User: The target is the flavodoxin-like domain-containing protein from Chloroflexota, with this sequence: MRVLMVYASWFGHNREVARIIADRLSPYASHVICAPVTSVTASDTIGCDMLVLGSFTHAHHASWRMRHLVATIPERRLKRMAIAVFGTQTVDERPSGIDDLVNALAERGARLVVPPLRVILPAPDFVPWSKITSAERAKIDAFVQALVHQLETELIGR
The baseline is a 66-residue minibinder, with this sequence: NAEIDEFVRQFRRRYPGQLRRVGSNVLVLPDSDDEADDAANPAGAARRREVAAELVEELFRRRRRQ

Co-folded model of the target and the binder:
Amino acid sequence: MRVLMVYASWFGHNREVARIIADRLSPYASHVICAPVTSVTASDTIGCDMLVLGSFTHAHHASWRMRHLVATIPERRLKRMAIAVFGTQTVDERPSGIDDLVNALAERGARLVVPPLRVILPAPDFVPWSKITSAERAKIDAFVQALVHQLETELIGR
Amino acid sequence: NAEIDEFVRQFRRRYPGQLRRVGSNVLVLPDSDDEADDAANPAGAARRREVAAELVEELFRRRRRQ
Repeated sequence: MRVLMVYASWFGHNREVARIIADRLSPYASHVICAPVTSVTASDTIGCDMLVLGSFTHAHHASWRMRHLVATIPERRLKRMAIAVFGTQTVDERPSGIDDLVNALAERGARLVVPPLRVILPAPDFVPWSKITSAERAKIDAFVQALVHQLETELIGR
Repeated sequence: NAEIDEFVRQFRRRYPGQLRRVGSNVLVLPDSDDEADDAANPAGAARRREVAAELVEELFRRRRRQ
């Protein structure tokens, strides 16, 4: 399994979430590439088996670069990859930028393999990772466990 | 493994400071938090995209060339 983790940075938090997920997936993958959305284009998903997208939500919207990436990936590739979405936001308010991404992906037939992860960070946005609440940590852990299960199922089912 | 170790060594020689490795098989490209930096430095942004494209080509597509 080849995994691409793409994140839109928000004070480093989505980078840290992406890194934690990537580290936990690594025993079940041949390679994991972790990249900011500013470095990635749709063609970088060619040969990718699992695509994990992480965006911040500001004023109810995902990063415009992340939305553009999703819009430019061909539908046949979206249907073939295992896709998952995560994100950070300051208020547990819906719809959010994560909903934008999920709806755009689902509308184009993407294979969304796990429920999206929503991490709520208090304002101000400069909360150190060590200060993330146990409730939010548990949500991250559950999301990671679901992805690991998906990769184990893919390996065994072969 | 020895093959990815050698790839990483050669990749880092070609692209100094552009690749961080976590554990054995997690490869991390440089963070870019600042969309204004891309607008102010288009050549730097293009270079970062070249690095990402080369990494993906070598690691995701290499097996298709066998």
Every structure here, and every gain, loss or neutral effect on binding, is a computational estimate rather than a measurement. What happens with V26->K, L29->Q and D38->E together?

Reply: In the baseline, V26 on strand 2 packs against the target's A22 and V32. L29, in a loop, pairs backbone to backbone with the target's C34 and rests on its A35. D38 on helix 2 forms a salt bridge with the target's R65. The triple mutation is computed to be highly unfavorable, and the model no longer settles on a binding pose. Lysine and glutamine probably suit these nonpolar contacts poorly, while D38->E at least keeps its charge. The three can't be separated, and the baseline stays.

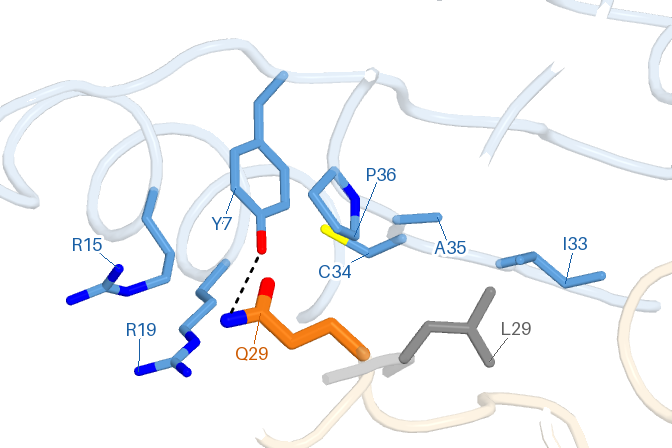
Close-up of L29->Q near the target's Y7, I33, C34, A35 and P36, with the old side chain gray, the new one orange and the target's residues blue. These views use one predicted model apiece and draw its polar contacts as dashes; the description keeps to bonds found in a majority of the models.

User: Next, V22->T, D34->S and L59->Y. What do those positions do?

Reply: V22 on strand 1 makes only slight contact with the target's D23, and D34 sits in a loop with no steady contact. L59 on helix 3 packs against the target's H31 and I33. This design is a far better predicted binder, and all three mutations carry forward into the new baseline. T22 now hydrogen-bonds to D23, S34 lightly meets the target's S9, and Y59 covers the same H31 and I33. Elsewhere, N25 gains a hydrogen bond to the target's S26. Threonine's hydroxyl plausibly helps beside D23, but no one mutation can claim the gain.

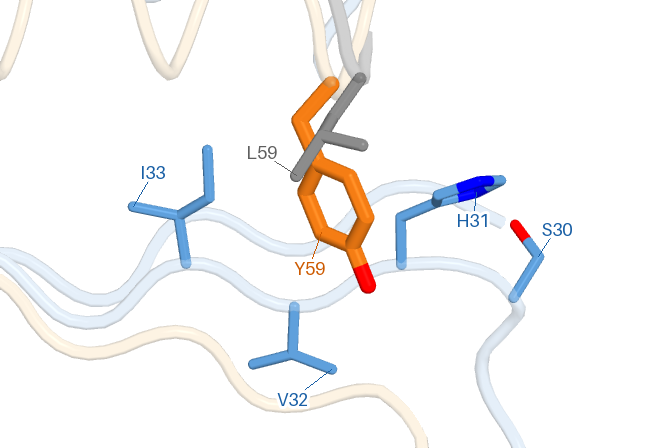
Close-up of L59->Y with the target's S30, H31, V32 and I33.

User: On that baseline, what about R61->E alone?

Reply: R61 lies in the loop after helix 3. Its side chain hydrogen-bonds to the backbone of the target's S43 and packs against I46. The mutation is predicted to diminish binding severely, with no reliable pose left. Reversing the charge is the likely problem. R61 stays.

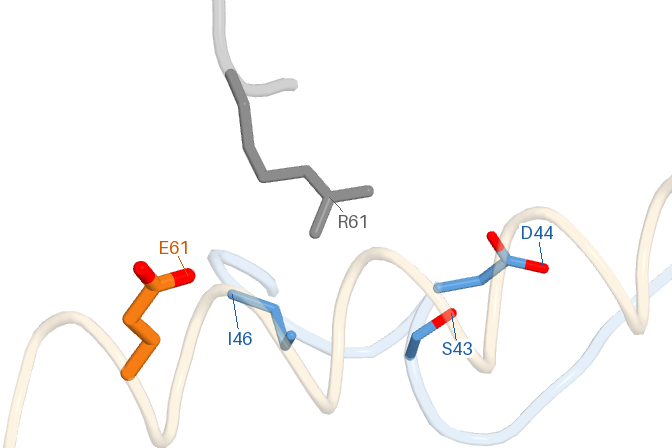
Close-up of R61->E, laid onto the earlier design's pose, with the target's S43, D44 and I46.

User: And V56->A, R61->A and R62->L in one design?

Reply: V56 on helix 3 packs against the target's I33 and D44. R61 has the S43 and I46 contacts just described, and R62, next in the loop, only grazes H31. The design is expected to be a much weaker binder, and its placement on the target is unresolved. Alanine at 56 probably leaves less bulk against I33, though the blame can't be divided among the three. The baseline is unchanged.

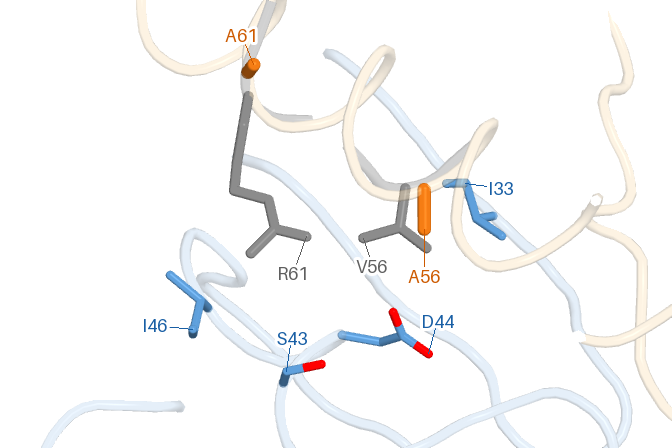
Close-up of R61->A and V56->A, laid onto the earlier design's pose, with the target's I33, S43, D44 and I46.

User: What if N25 becomes glycine, N25->G?

Reply: N25 is a loop residue with many contacts. Its side chain hydrogen-bonds to the target's S26 and to the backbone of S26, A29 and S30, while its own backbone pairs with V32. Alone, this mutation is computed to be strongly unfavorable. The binder adopts a different pose, in which G25 has only a faint contact with S26. Glycine has no side chain to make those hydrogen bonds, which probably explains much of the loss. N25 stays.

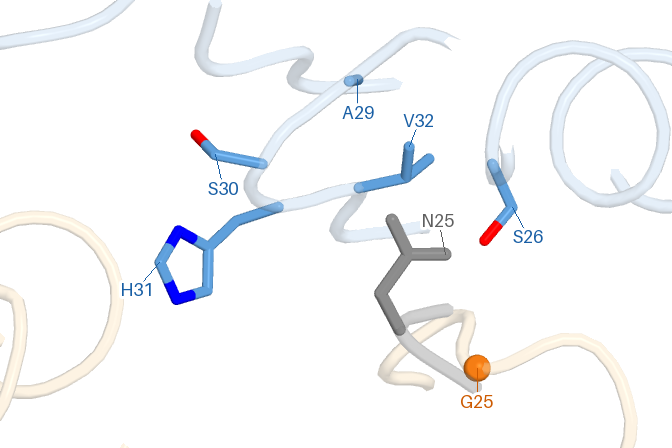
Close-up of N25->G with the target's S26, A29, S30, H31 and V32.

User: Does a closer relative do better there? Try N25->D with V26->A and D38->T.

Reply: N25 keeps its hydrogen-bond network in the baseline, V26 packs against the target's A22, S26 and V32, and D38 now hydrogen-bonds to the target's T38. This is a far poorer predicted binder, and the model finds no dependable pose. Alanine is smaller than valine and likely fills the space by A22 and V32 less well. Aspartate at 25 and threonine at 38 may matter too; the design can't tell them apart. The baseline holds.

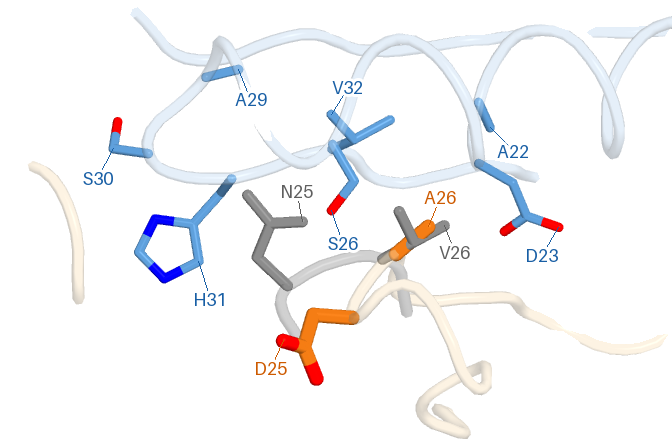
Close-up of V26->A and N25->D with the target's A22, D23, S26, A29, S30, H31 and V32.

User: Now N25->Y, L27->M and Y59->T.

Reply: Besides N25's hydrogen bonds, this touches L27 on strand 2, whose backbone pairs with the target's V32 and C34, and Y59, which packs against H31 and I33. Binding is predicted to drop sharply, again without a trustworthy pose. Tyrosine is much larger than asparagine and may not fit position 25, but the other two mutations cloud that reading. None is kept.

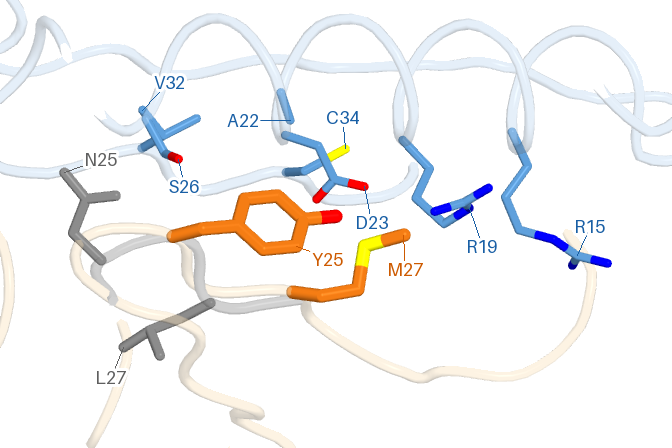
Close-up of N25->Y and L27->M with the target's R15, R19, A22, D23, S26, V32 and C34.

User: Further along helix 3, what about L55->V and F60->H, plus R62->N?

Reply: L55 packs against the target's I33. F60 covers R2, V3, L4, H31 and I33, and its backbone hydrogen-bonds to R2. R62 has only a light contact with H31. Together the mutations are expected to give a much weaker binder, with no clear pose. Histidine is smaller and more polar than phenylalanine, so it probably suits this mostly nonpolar patch less well, though its share of the loss is unknown. The baseline stays.

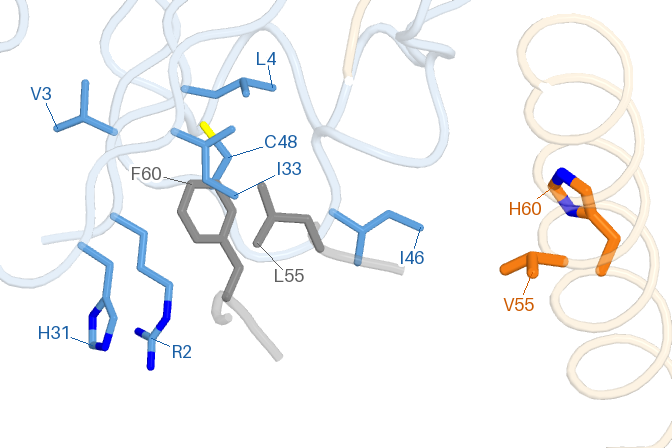
Close-up of F60->H and L55->V, laid onto the earlier design's pose, with the target's R2, V3, L4, H31, I33, I46 and C48.

User: Would a larger side chain help at A52? Take A52->I.

Reply: A52 on helix 3 sits against the target's S39. The single mutation is computed to be very unfavorable, and the predicted pose falls apart. Isoleucine is considerably bulkier than alanine, so crowding is a reasonable guess. A52 remains.

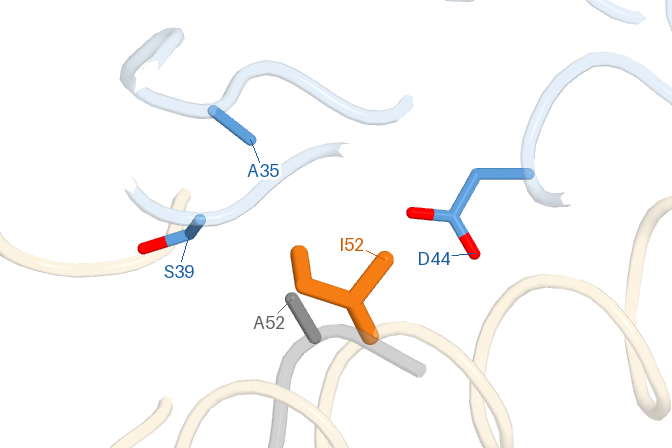
Close-up of A52->I with the target's A35, S39 and D44.

User: And Y59->T by itself?

Reply: Y59 packs against the target's H31 and I33. Losing it is predicted to diminish binding greatly, and the model can't place the binder with any confidence. Threonine is small and not aromatic, so it probably covers too little of that surface. Y59 is retained.

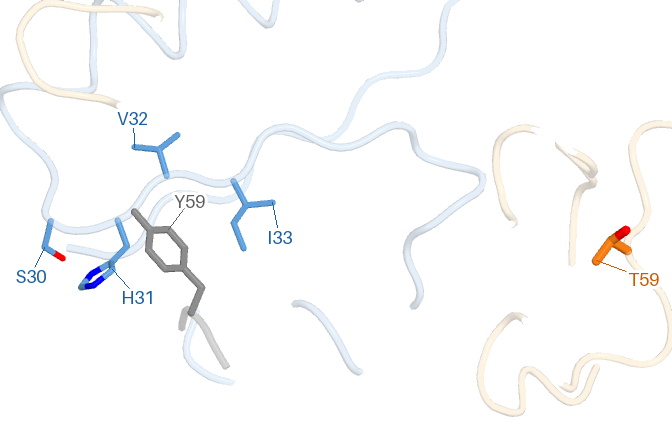
Close-up of Y59->T, laid onto the earlier design's pose, with the target's S30, H31, V32 and I33.

User: What about E35->S, R48->F and A52->T?

Reply: E35 on helix 2 hydrogen-bonds to the target's S63 and packs against R65. R48 on helix 3 lightly meets S39, which A52 also contacts. This design is a far poorer predicted binder, with no settled pose. E35->S removes a negative charge beside the positive R65, a plausible cost, but the mutations aren't isolated. All three are dropped.

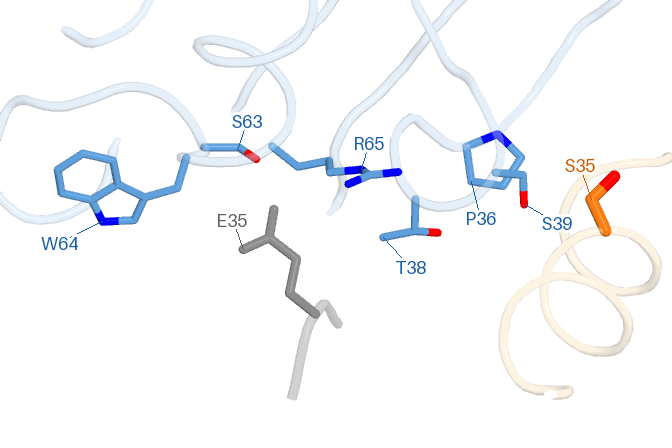
Close-up of E35->S, laid onto the earlier design's pose, with the target's P36, T38, S39, S63, W64 and R65.

User: Back to position 61: what does R61->V do?

Reply: It gives up the arginine's side-chain hydrogen bond to the backbone of S43 and its packing against I46. Even so, predicted binding is essentially unchanged. V61 only brushes the target's I46 and G47, while D38 regains a salt bridge with R65 and F60 reaches C48. Since neutral valine is tolerated where glutamate was not, the acid's charge looks like the earlier problem. With no gain, the baseline keeps R61.

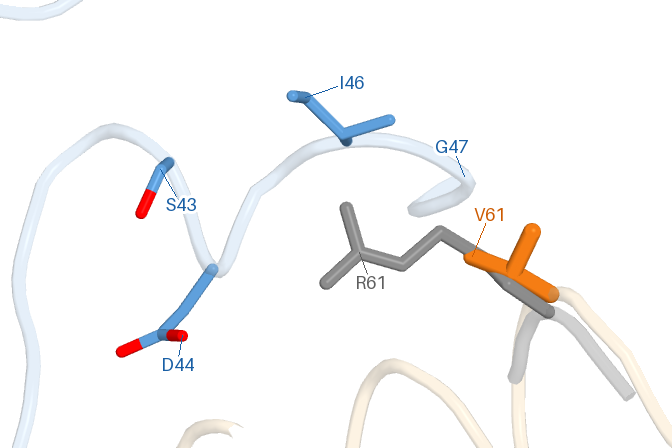
Close-up of R61->V with the target's S43, D44, I46 and G47.

User: Two residues on, what about R63->P?

Reply: R63 is in the same loop and has no steady contact with the target in the baseline. The mutation is computed to be favorable, and P63 joins the baseline. Proline lightly touches the target's R2. Nearby, the backbone of R61 now hydrogen-bonds to R2, and F60 reaches C48, although R61's side chain leaves S43 and I46. One fewer positive charge near R2 may help.

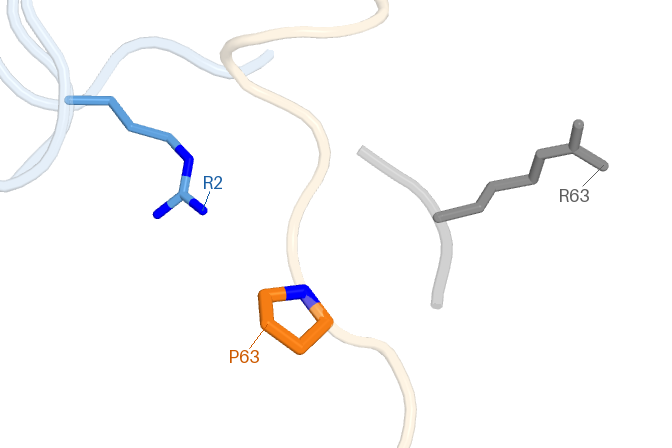
Close-up of R63->P, with the old binder laid onto the new pose, beside the target's R2.

User: On the P63 baseline, try N1->D, R62->L and R64->D.

Reply: N1 and R64 have no steady contacts. R62 is now busier: it forms a salt bridge with the target's D49 and hydrogen-bonds to the backbone of G47, but lies close to the like-charged R2. The design is predicted to bind about as well as the baseline. L62 packs against H31, D64 meets S30, and D1 still touches nothing. Moving a positive charge away from R2 may offset the lost salt bridge. The baseline stays as it was.

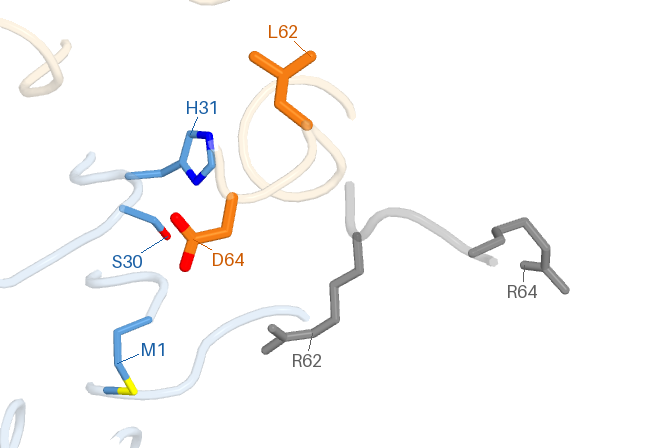
Close-up of R62->L and R64->D, with the old binder laid onto the new pose, beside the target's M1, S30 and H31.

User: Does A52->I fare differently on this baseline?

Reply: A52 still rests against the target's S39. The mutation is again expected to give a weaker binder, though this time the pose survives. I52 actually contacts more of the target: A35, S39 and D44. More contact without a benefit fits the idea of crowding, though the contacts alone don't prove it. A52 stays.

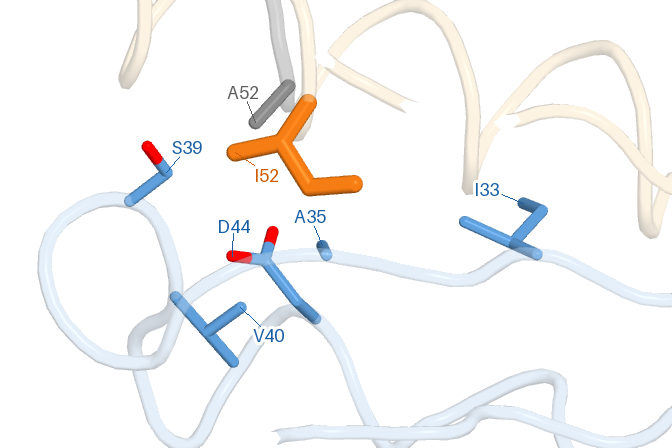
Close-up of A52->I with the target's I33, A35, S39, V40 and D44.

User: And A52->I combined with V56->S and R64->D?

Reply: A52 touches S39, V56 packs against I33 and D44, and R64 has no steady contact. The combination is computed to be much less favorable than the baseline. I52 makes the same contacts as before, and S56 hydrogen-bonds to D44 but loses I33. Serine is smaller and more polar than valine, a likely poor trade beside I33, on top of a mutation already unfavorable alone. Nothing carries forward.

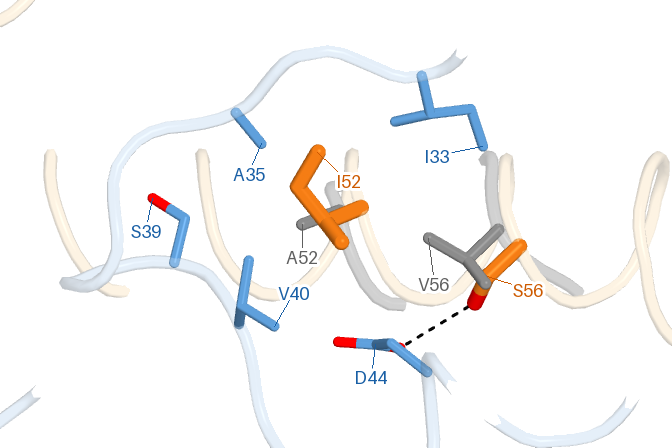
Close-up of A52->I and V56->S with the target's I33, A35, S39, V40 and D44.

User: Now V26->G, D33->E and R49->L.

Reply: V26 packs against A22 and V32, and D33, in a loop, just reaches the target's S9 and W10. R49 on helix 3 does more: a salt bridge with D44, a hydrogen bond to T41 and another to the backbone of S39. Binding is predicted to fall steeply, and no convincing pose remains. Leucine can't form R49's salt bridge, one plausible cause among three mutations. The baseline is kept.

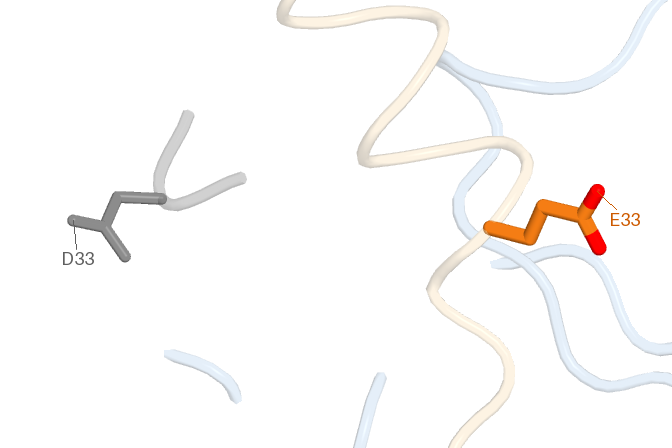
Close-up of D33->E, laid onto the earlier design's pose, with no target residue close enough to be drawn.

User: Would keeping the charge help? Try R49->K with I4->V and R61->L.

Reply: R49 has the D44, T41 and S39 contacts above. I4 on helix 1 lightly touches S30, and R61's backbone hydrogen-bonds to R2. This is still a far poorer predicted binder. K49 keeps only packing against S39, L61 moves onto I46, and R62 loses R2 and D49. A positive charge at 49 may not be enough without arginine's hydrogen bonds, but the other mutations blur the case. R49 stays.

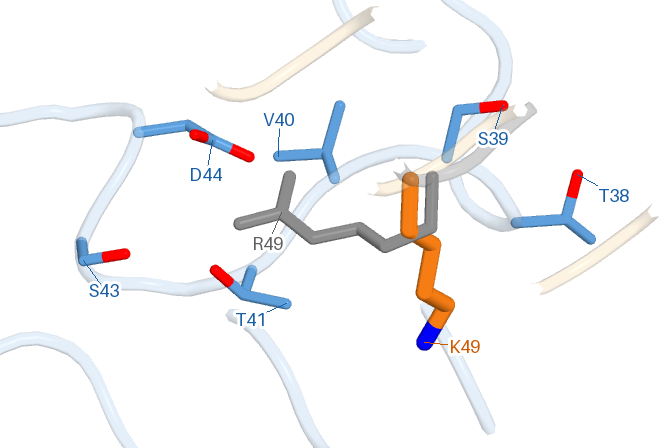
Close-up of R49->K with the target's T38, S39, V40, T41, S43 and D44.

User: And V26->T, Y59->F and R62->L?

Reply: V26 contacts A22 and V32, Y59 contacts H31 and I33, and R62 bridges to D49. The design is expected to be a much weaker binder. T26 hydrogen-bonds to the target's S26 but loses A22, F59 keeps both of its contacts, and L62 packs against H31. Threonine's polarity may suit the A22 side poorly, yet the contacts don't fully explain so large a drop. The baseline is unchanged.

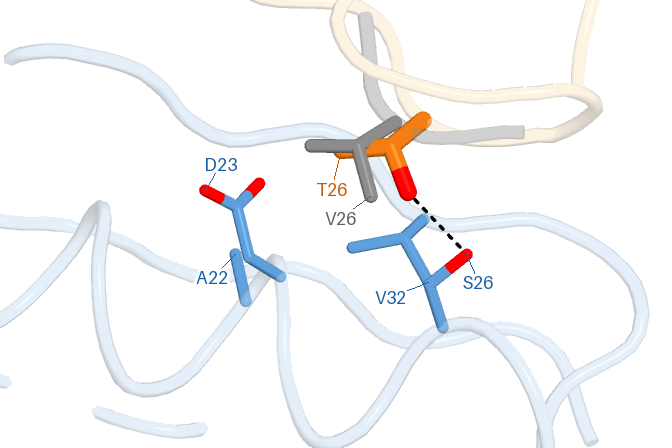
Close-up of V26->T with the target's A22, D23, S26 and V32.

User: Which design comes out on top overall?

Reply: The baseline carrying V22->T, D34->S, L59->Y and R63->P, a far better predicted binder than the starting design. Its sequence is: NAEIDEFVRQFRRRYPGQLRRTGSNVLVLPDSDSEADDAANPAGAARRREVAAELVEEYFRRPRRQ

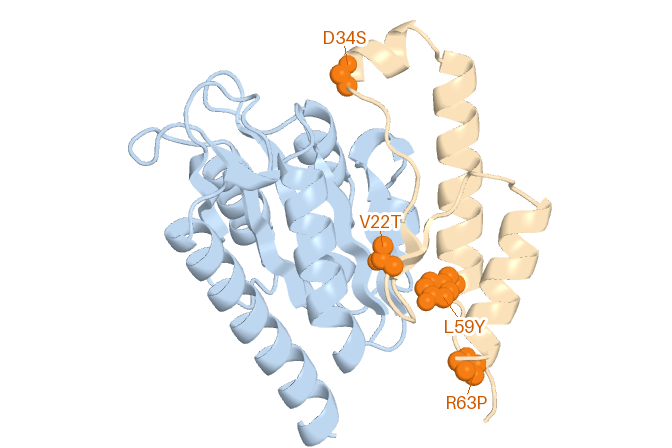
The whole final complex, with the target pale blue, the binder pale orange and the side chains that differ from the start as orange spheres.

User: So what does this target want from a binder?

Reply: The predictions favor asparagine at 25, hydrogen-bonding around the target's S26, A29 and S30; glycine alone fails there, and aspartate and tyrosine fail in combinations. Next to it, 26 seems to want a nonpolar side chain of valine's size against A22 and V32, since lysine, alanine, glycine and threonine all appear in losing designs, though never alone.

Helix 3 carries much of the rest. Position 52 should stay small beside S39. Positions 55, 56 and 60 seem to need nonpolar bulk over I33 and the R2 to L4 strand, and 59 needs more than threonine against H31 and I33. Arginine at 49 looks valuable near D44 and T41. On helix 2, acids at 35 and 38 suit the neighborhood of R65. The evidence at 49, 55, 56, 60, 35 and 38 comes only from combined mutations, so it is suggestive.

The loop after helix 3 is more forgiving: 61 accepts valine but not glutamate, 62 accepts leucine in one neutral combination, and 63 favors proline over arginine. The main things to avoid are an acid at 61, bulk at 52, and the loss of N25's side chain or Y59's ring.